The target is a cytotoxic translational repressor from a toxin-antitoxin stability system of Alphaproteobacteria. The site is a patch of hydrophobic helix and strand residues bordered by acidic side chains, and the binder is an antibody Fv.

Target sequence: MHTVIETPAYLASAKDENVTEEERNEIVSFLASNPDAGDIMAGTGGARKLRFGGRGKGKSGGYRIITFYADEDIPVFLLDIYRKDTQANLSKAERNELRKILTALPQAWRESVSKQVKKLRSRK

Starting design: VH: EVQLVESGGGLVQPGGSLRLSCATSGFTNKPGRMSWVRQPPGKALEWLGFIFHRVFFSTTEYSASVKGRFSISRDNSQSILYLQMNTLRAEDSATYYCARSHFFLPDEFYWGQGTSVTVSS VL: DIVMTQSPSSLAVSAGEKVTMSCKSSQSFLDQGLQMFTVAWYQQKPGQSPKLLIYWAWSRYSGVPDRFTGSGSGTDFTLTINGVQAEDLAVYYCKQYDYGITFGGGTKLELK

Co-folded model of the target and the binder:
Amino acid sequence: MHTVIETPAYLASAKDENVTEEERNEIVSFLASNPDAGDIMAGTGGARKLRFGGRGKGKSGGYRIITFYADEDIPVFLLDIYRKDTQANLSKAERNELRKILTALPQAWRESVSKQVKKLRSRK
Amino acid sequence: EVQLVESGGGLVQPGGSLRLSCATSGFTNKPGRMSWVRQPPGKALEWLGFIFHRVFFSTTEYSASVKGRFSISRDNSQSILYLQMNTLRAEDSATYYCARSHFFLPDEFYWGQGTSVTVSS
Amino acid sequence: DIVMTQSPSSLAVSAGEKVTMSCKSSQSFLDQGLQMFTVAWYQQKPGQSPKLLIYWAWSRYSGVPDRFTGSGSGTDFTLTINGVQAEDLAVYYCKQYDYGITFGGGTKLELK
């Protein structure tokens, strides 16, 4: 079971799409057990696009979720969410910028976690 | 190329109204968050609000300083962002910028050049 | 009601010197090290609109020189310019996002 991180941009998109708290919890639970779900988006450094919530589910319909999962010690990051009838294509420039970010994210995350662990241990 | 161009600034009396426009071009993907930010002469940047836009609906949020007086909207084509400013006060005098983020980051990656608003009797 | 406090409010240095400026948030809104996703730094040269330098506390935007380095965690963030150049004359703003957006008061960089 993997840690799932809802990034600030993901949370903003979820609010804008009227994603309920229950739906957010379902998405997090699914990705915690299936961290490599979805299809690799070419040129992004490993972002994945996941379909969630299938056709015919009332007003919520289906969602597309953009995720990143690099390694077993790295959380699954939720980057964006939108309804399936919303077309989103990344430009070449945006793919390149995302590749830069995602290539560096595992190391940045490991460094951030190391600092937080040291802080918590110093309190004991 | 990505461009944002603000227009509609000018001189207005206290209590008046003004509508600013931000024309956008060069974007080929879904819109990210779009914001209005102002800067009084010689002072710091102040975020005013954003719109996060999807095909069928959008969500807006405002700073406490302008909530209830200002509103943000977009045209049907999604290429023009508006700031409606009502009940203007002297402290609303500033350069007003529009800005746009990427779809996955809330930070303002693209900025316009600004339009000046002066509220004076 | 987030307050972003930048220090110093201004500083003057000679070209080639190392500059460090601070940005502190009145509150931390993030668990598990998420604060890095909410912090950005902007450069505003005289008469110009702001330009993004750093996002996610440490990531340089495309075209930003390597002399600009962002760091920090929790409520404390820094921007470092390693080898200041003449074109770096500007006001530098930090920003934090937690649904709403708050800018710091700015740090004005002047060259001697």

Numbering runs sequentially along each chain. Binder residues are marked heavy or light, and all others belong to the target. Every structure and effect on binding is a computed prediction, presumably a reasonable guess, and none is measured.

At the start, heavy CDR3 lies against Ala9, Asp80, Leu90, Glu94 and Leu98, while heavy CDR2 meets Asp16 and Glu17. The light chain covers Pro8, Phe77, Ile101 and Trp109.

## Design 1: heavy V55S

Heavy V55S — predicted call: better. In CDR2, heavy Val55 rests against Thr86. The serine instead contacts Asp16 and hydrogen-bonds to its side chain and backbone, so the gain plausibly comes from offering a hydroxyl to an acidic edge. The pose shifts, bringing heavy Arg54 onto Tyr82 and light Phe37 onto Trp109. This design becomes the running best.

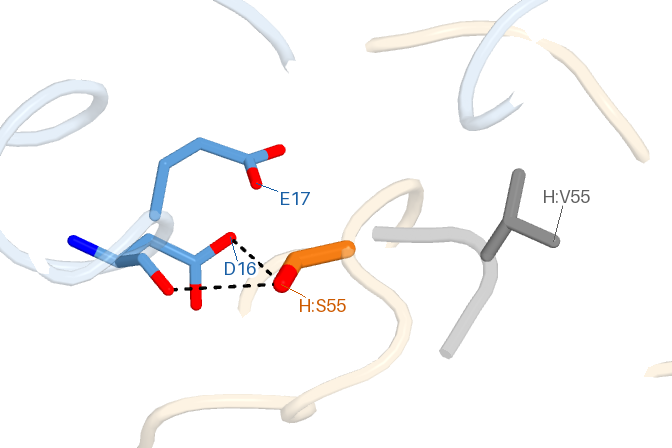
Heavy V55S beside Asp16 and Glu17, with the old side chain gray, the new one orange and target residues blue. In every panel, a dashed line is a polar contact in that particular model; the text goes by what most predictions agree on, which may be fewer bonds.

## Design 2: heavy R33S and H102I, light F37N

With heavy R33S, heavy H102I and light F37N, predicted binding is far weaker than in the running best. Beforehand, heavy Arg33 only grazes Ala9 and Ala12, heavy His102 lies against Glu97, and light Phe37 nestles among Pro8, Phe77, Leu105 and Trp109. The variant has no reliable pose. A polar asparagine in that hydrophobic cluster is a likely cause, though its effect is not isolated.

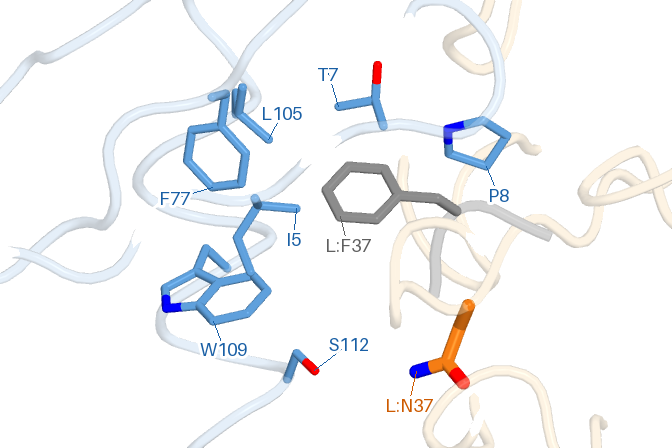
Light F37N among Pro8, Phe77, Leu105 and Trp109.

## Design 3: heavy K30R, F52V and Y110R

Modelled binding after heavy K30R, F52V and Y110R deteriorates. Heavy Lys30 lies along Ser91 and Glu94, whereas its replacement hydrogen-bonds to Ser13 in a shifted pose. Heavy Val52 keeps the phenylalanine's contact with Asp16 but loses Ala12, and heavy Arg110 gives up the tyrosine's faint touch on Glu97. Heavy Thr59 also loses a hydrogen bond to Asp16. Any of these changes could contribute.

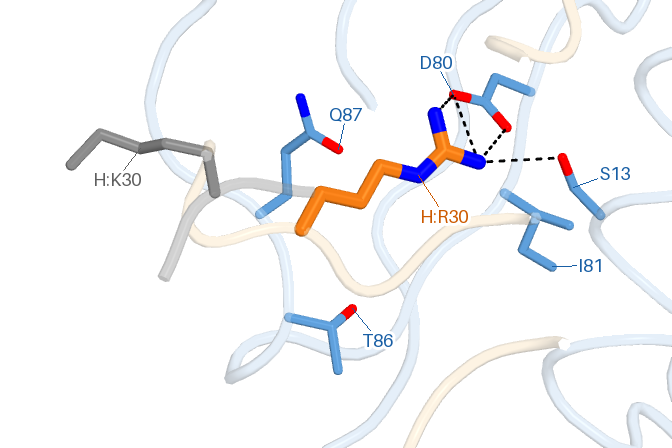
Heavy K30R with Ser13, Asp80 and Gln87.

## Design 4: heavy Y110R

Heavy Y110R alone — predicted call: far worse. Heavy Tyr110, at the end of CDR3, scarcely reaches Glu97, yet with arginine the binder cannot be placed with confidence. The contacts do not explain so large a loss; perhaps the ring supports the loop. Design 3 carries the same mutation and suffers less, suggesting that its other mutations partly compensate.

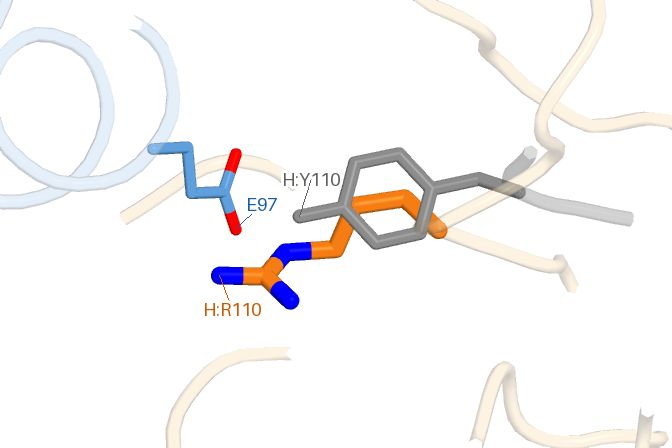
Heavy Y110R near Glu97.

## Design 5: heavy P31R and F103I, light W56L

In the variant with heavy P31R, heavy F103I and light W56L, binding is predicted to be about as strong as in the running best. Heavy Pro31 sits against Gln87, Leu90 and Glu94; the arginine forms a salt bridge with Glu94 and a hydrogen bond to the Ala88 backbone. Heavy Ile103 only brushes Asp80 and Leu90, where the phenylalanine packs. Light Leu56 keeps the tryptophan's contact with Leu105 but trades Ile101 for Ala104 and Ala108. Gains and losses may cancel, and none of the mutations is kept.

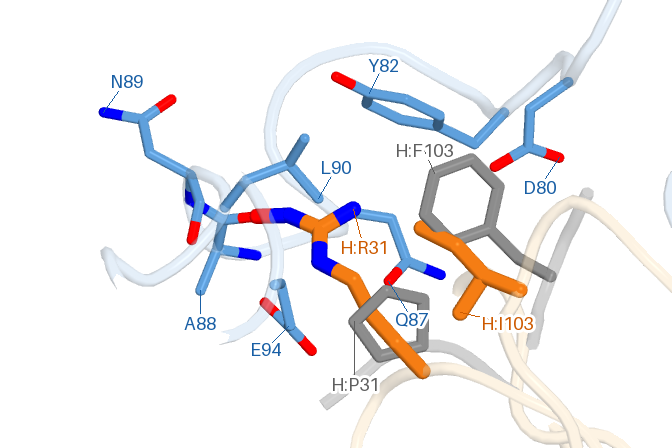
Heavy P31R and F103I with Asp80, Ala88, Leu90 and Glu94.

## Design 6: heavy T59R

Computed binding after heavy T59R remains comparable. Heavy Thr59 hydrogen-bonds to Asp16 through both backbone and side chain, and arginine substitutes a salt bridge. Elsewhere heavy Arg100 pairs with Glu94, but heavy Phe104 leaves Leu98. A new charge pair seems to add little where the carboxylate already has good partners. Design 1 remains the running best.

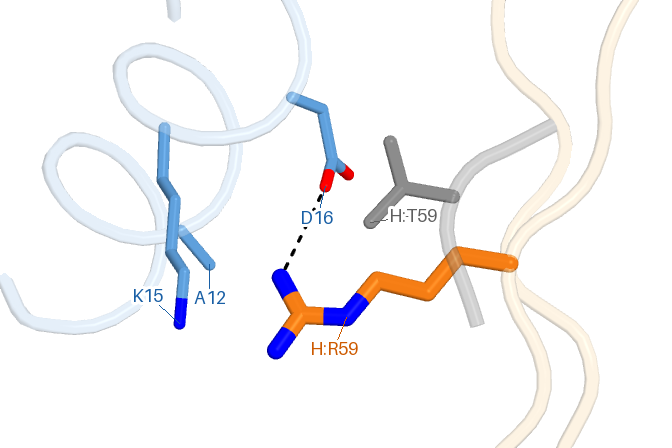
Heavy T59R with Ala12, Lys15 and Asp16.

## Design 7: heavy F57M and F104L, light W58I

Heavy F57M and F104L with light W58I — predicted call: far worse. Each mutation removes an aromatic contact: heavy Phe57 with Glu17, heavy Phe104 with Leu98 and Ile101, and light Trp58 with Ser112 and Lys115. No dependable pose emerges. The replacements are still hydrophobic, which suggests that ring size or shape matters at one or more of these positions.

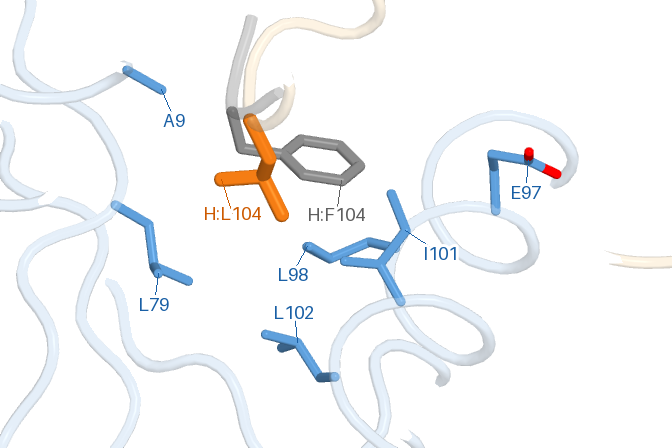
Heavy F104L with Leu79, Leu98 and Ile101.

## Design 8: heavy R54N, light G33P and T38E

With heavy R54N, light G33P and light T38E, the modelled hold on the target is about as strong as in the running best. Heavy Arg54 forms a salt bridge with Asp80, hydrogen-bonds to Ser13 and Gln87, and leans on Tyr82 and Thr86. The asparagine exchanges all this for a hydrogen bond to Glu17. Light Pro33 reaches Ile5, where glycine only skims Trp109, and light Glu38 firms up a faint contact with Pro8. In the shifted pose heavy Lys30 takes over Asp80, which may offset the lost arginine. These mutations are not carried forward.

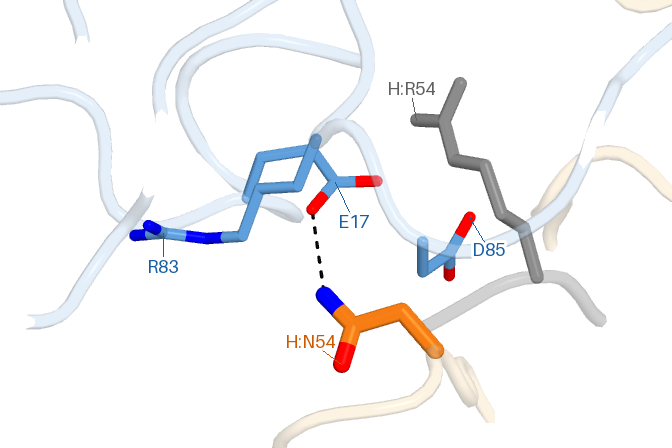
Heavy R54N with Glu17, Arg83 and Asp85.

## Design 9: heavy F56K and P106F, light L34Y

Predicted binding after heavy F56K, heavy P106F and light L34Y improves greatly. Heavy Phe56 has no stable partner, but the lysine lies against Asp85 and Thr86, with a backbone-to-backbone hydrogen bond to the latter. Heavy Pro106 hardly meets Ala9, whereas phenylalanine covers Pro8, Ala9 and Ala12, whose small side chains leave room for a ring. Light Tyr34 loses the leucine's contact with Ile5. The heavy mutations look like the source of the gain, though neither is tested alone. All three enter the running best.

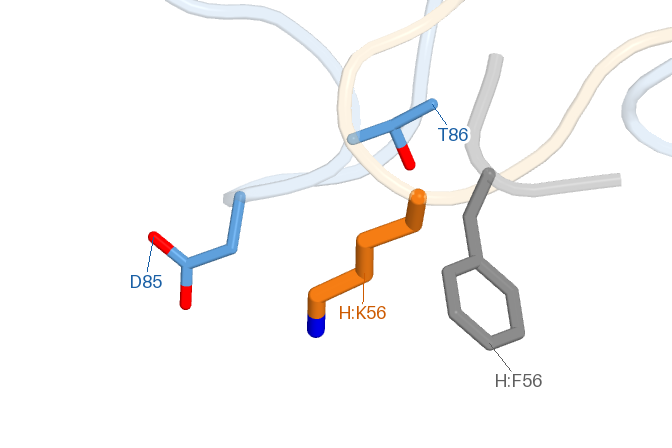
Heavy F56K beside Asp85 and Thr86.

## Design 10: heavy G26V, F52Q and F104W

Heavy G26V, F52Q and F104W — predicted call: better. Heavy position 26 has no lasting contact before or after, and heavy position 52 stays at the fringe near Asp16. Heavy Trp104 retains the phenylalanine's contacts with Leu98 and Ile101 and adds Leu79, plausibly filling this hydrophobic patch more fully. The pose also moves: heavy Lys30 replaces heavy Arg54 on Asp80 and bonds to Gln87, while the heavy Asn29 backbone bonds to Glu94. The credit cannot be divided, and all three mutations join the running best.

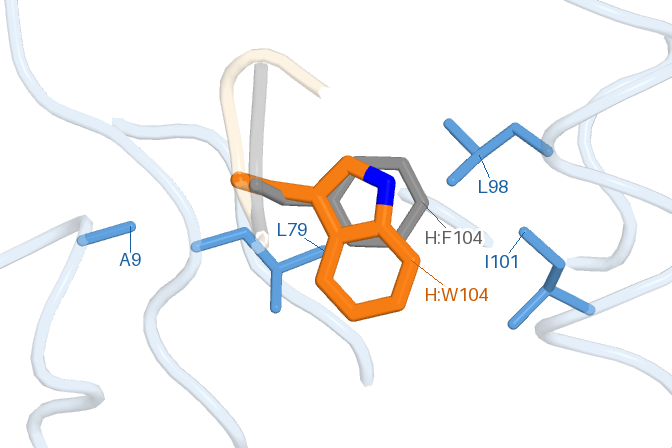
Heavy F104W with Ala9, Leu79, Leu98 and Ile101.

## Design 11: heavy P31L

In the heavy P31L variant, predicted binding is far weaker than in the running best. Heavy Pro31 now only grazes Glu94, and leucine finds no steady partner. The pose shifts, separating heavy Asn29 from Ala88 and Glu94 and breaking the salt bridge from heavy Lys30 to Asp80. Proline may hold CDR1 in shape for these neighbours. Arginine is tolerated here in design 5, but in another background and with polar contacts that leucine cannot supply.

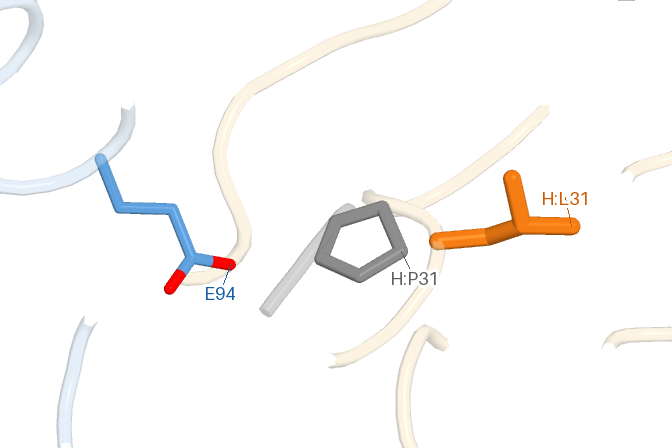
Heavy P31L near Glu94.

## Design 12: heavy R100K and W104A, light T38I

Modelled binding after heavy R100K, heavy W104A and light T38I deteriorates. Heavy Lys100 turns the arginine's marginal contact with Glu97 into a salt bridge. However, heavy Ala104 scarcely reaches Leu79 and Leu98 and loses Ile101, and light Ile38 sits more loosely on Pro8 than threonine does. The loss of the tryptophan's packing probably outweighs the new charge pair, although the mutations are not separated.

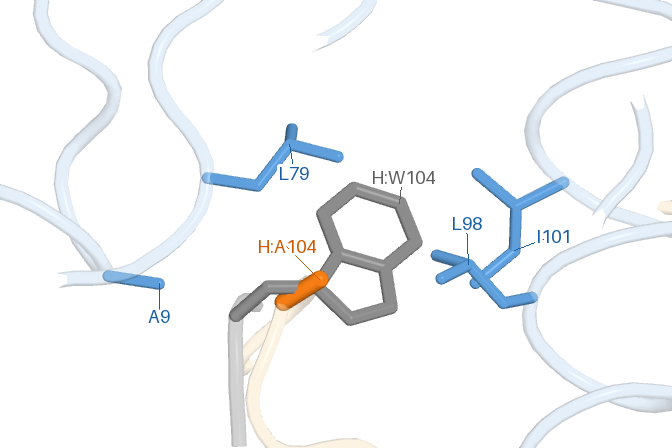
Heavy W104A with Ala9, Leu79, Leu98 and Ile101.

## Design 13: heavy F109Y

Heavy F109Y — predicted call: far worse. In CDR3, heavy Phe109 rests against Glu97, and tyrosine does not maintain that contact. As the pose changes, heavy Gln52 gains a hydrogen bond to Asp16, but heavy Asn29 lets go of Ala88, Asn89 and Glu94. The added hydroxyl may lack room or a polar partner in the original arrangement.

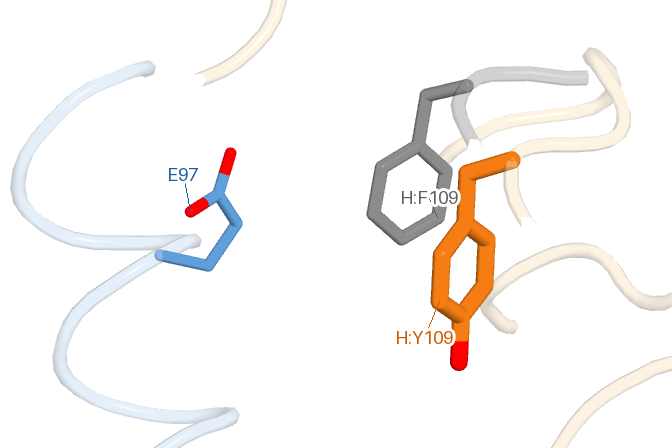
Heavy F109Y near Glu97.

## Design 14: light Y61G

In the light Y61G variant, binding is expected to be far weaker than in the running best. Light Tyr61, in CDR2, lies on Ile101, and glycine has no side chain to take its place. Heavy Leu105 and heavy Phe109 move onto Ile101, but heavy Asn29 again loses Ala88, Asn89 and Glu94. The tyrosine appears to help set the orientation of the whole binder.

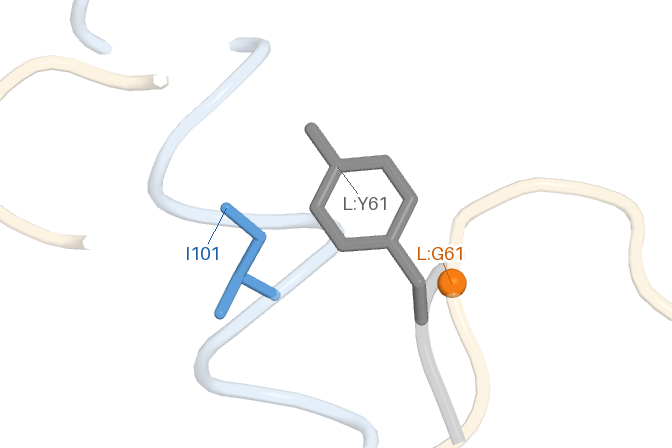
Light Y61G near Ile101.

## What the target wants

The best design overall is design 10, predicted to bind far better than the start. It carries heavy G26V, F52Q, V55S, F56K, F104W and P106F, with light L34Y.

Final design: VH: EVQLVESGGGLVQPGGSLRLSCATSVFTNKPGRMSWVRQPPGKALEWLGFIQHRSKFSTTEYSASVKGRFSISRDNSQSILYLQMNTLRAEDSATYYCARSHFWLFDEFYWGQGTSVTVSS VL: DIVMTQSPSSLAVSAGEKVTMSCKSSQSFLDQGYQMFTVAWYQQKPGQSPKLLIYWAWSRYSGVPDRFTGSGSGTDFTLTINGVQAEDLAVYYCKQYDYGITFGGGTKLELK

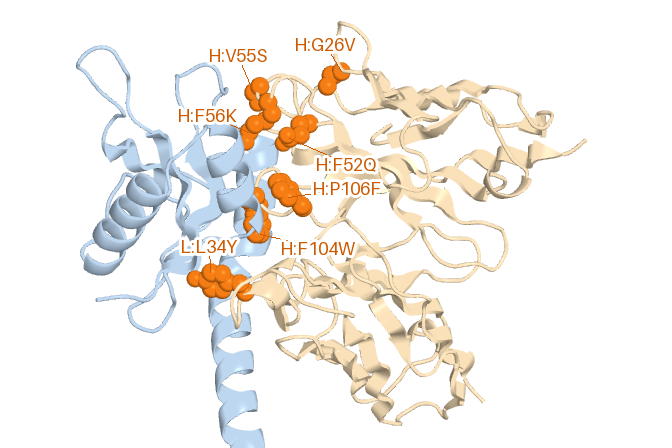
The final complex, with the target pale blue, the binder pale orange and side chains that differ from the start as orange spheres.

The predictions favor large aromatic side chains across the hydrophobic centre. Heavy Phe103 meets Ile66 and Leu90, heavy Trp104 covers Leu79, Leu98 and Ile101, and heavy Phe106 lies over Ala9 and Ala12. Light Phe37 sits on Ile5 and Pro8, light Trp56 and light Trp58 flank Leu105, and light Tyr61 rests on Ile101. Some latitude exists, since aliphatic residues at heavy 103 and light 56 are tolerated alongside heavy P31R.

At the rim, the predictions favor hydrogen-bonding and basic side chains. Heavy Asn29 bonds to Asn89 and Glu94, heavy Lys30 pairs with Asp80, and light Arg60 pairs with Glu111. Serine is preferred to valine at heavy 55, although partners change with the pose: it ends up against Gln87, with heavy Lys56 taking Asp16. An added salt bridge does not by itself ensure a predicted gain.

The predictions disfavor stripping several aromatic contacts at once, as well as designs with asparagine at light 37 or alanine at heavy 104. The clearest warnings come from single mutations at heavy Pro31, heavy Phe109, heavy Tyr110 and light Tyr61. Each makes only modest contact with the target, yet the lone replacement tried at each carries a large predicted cost, so these residues are best kept.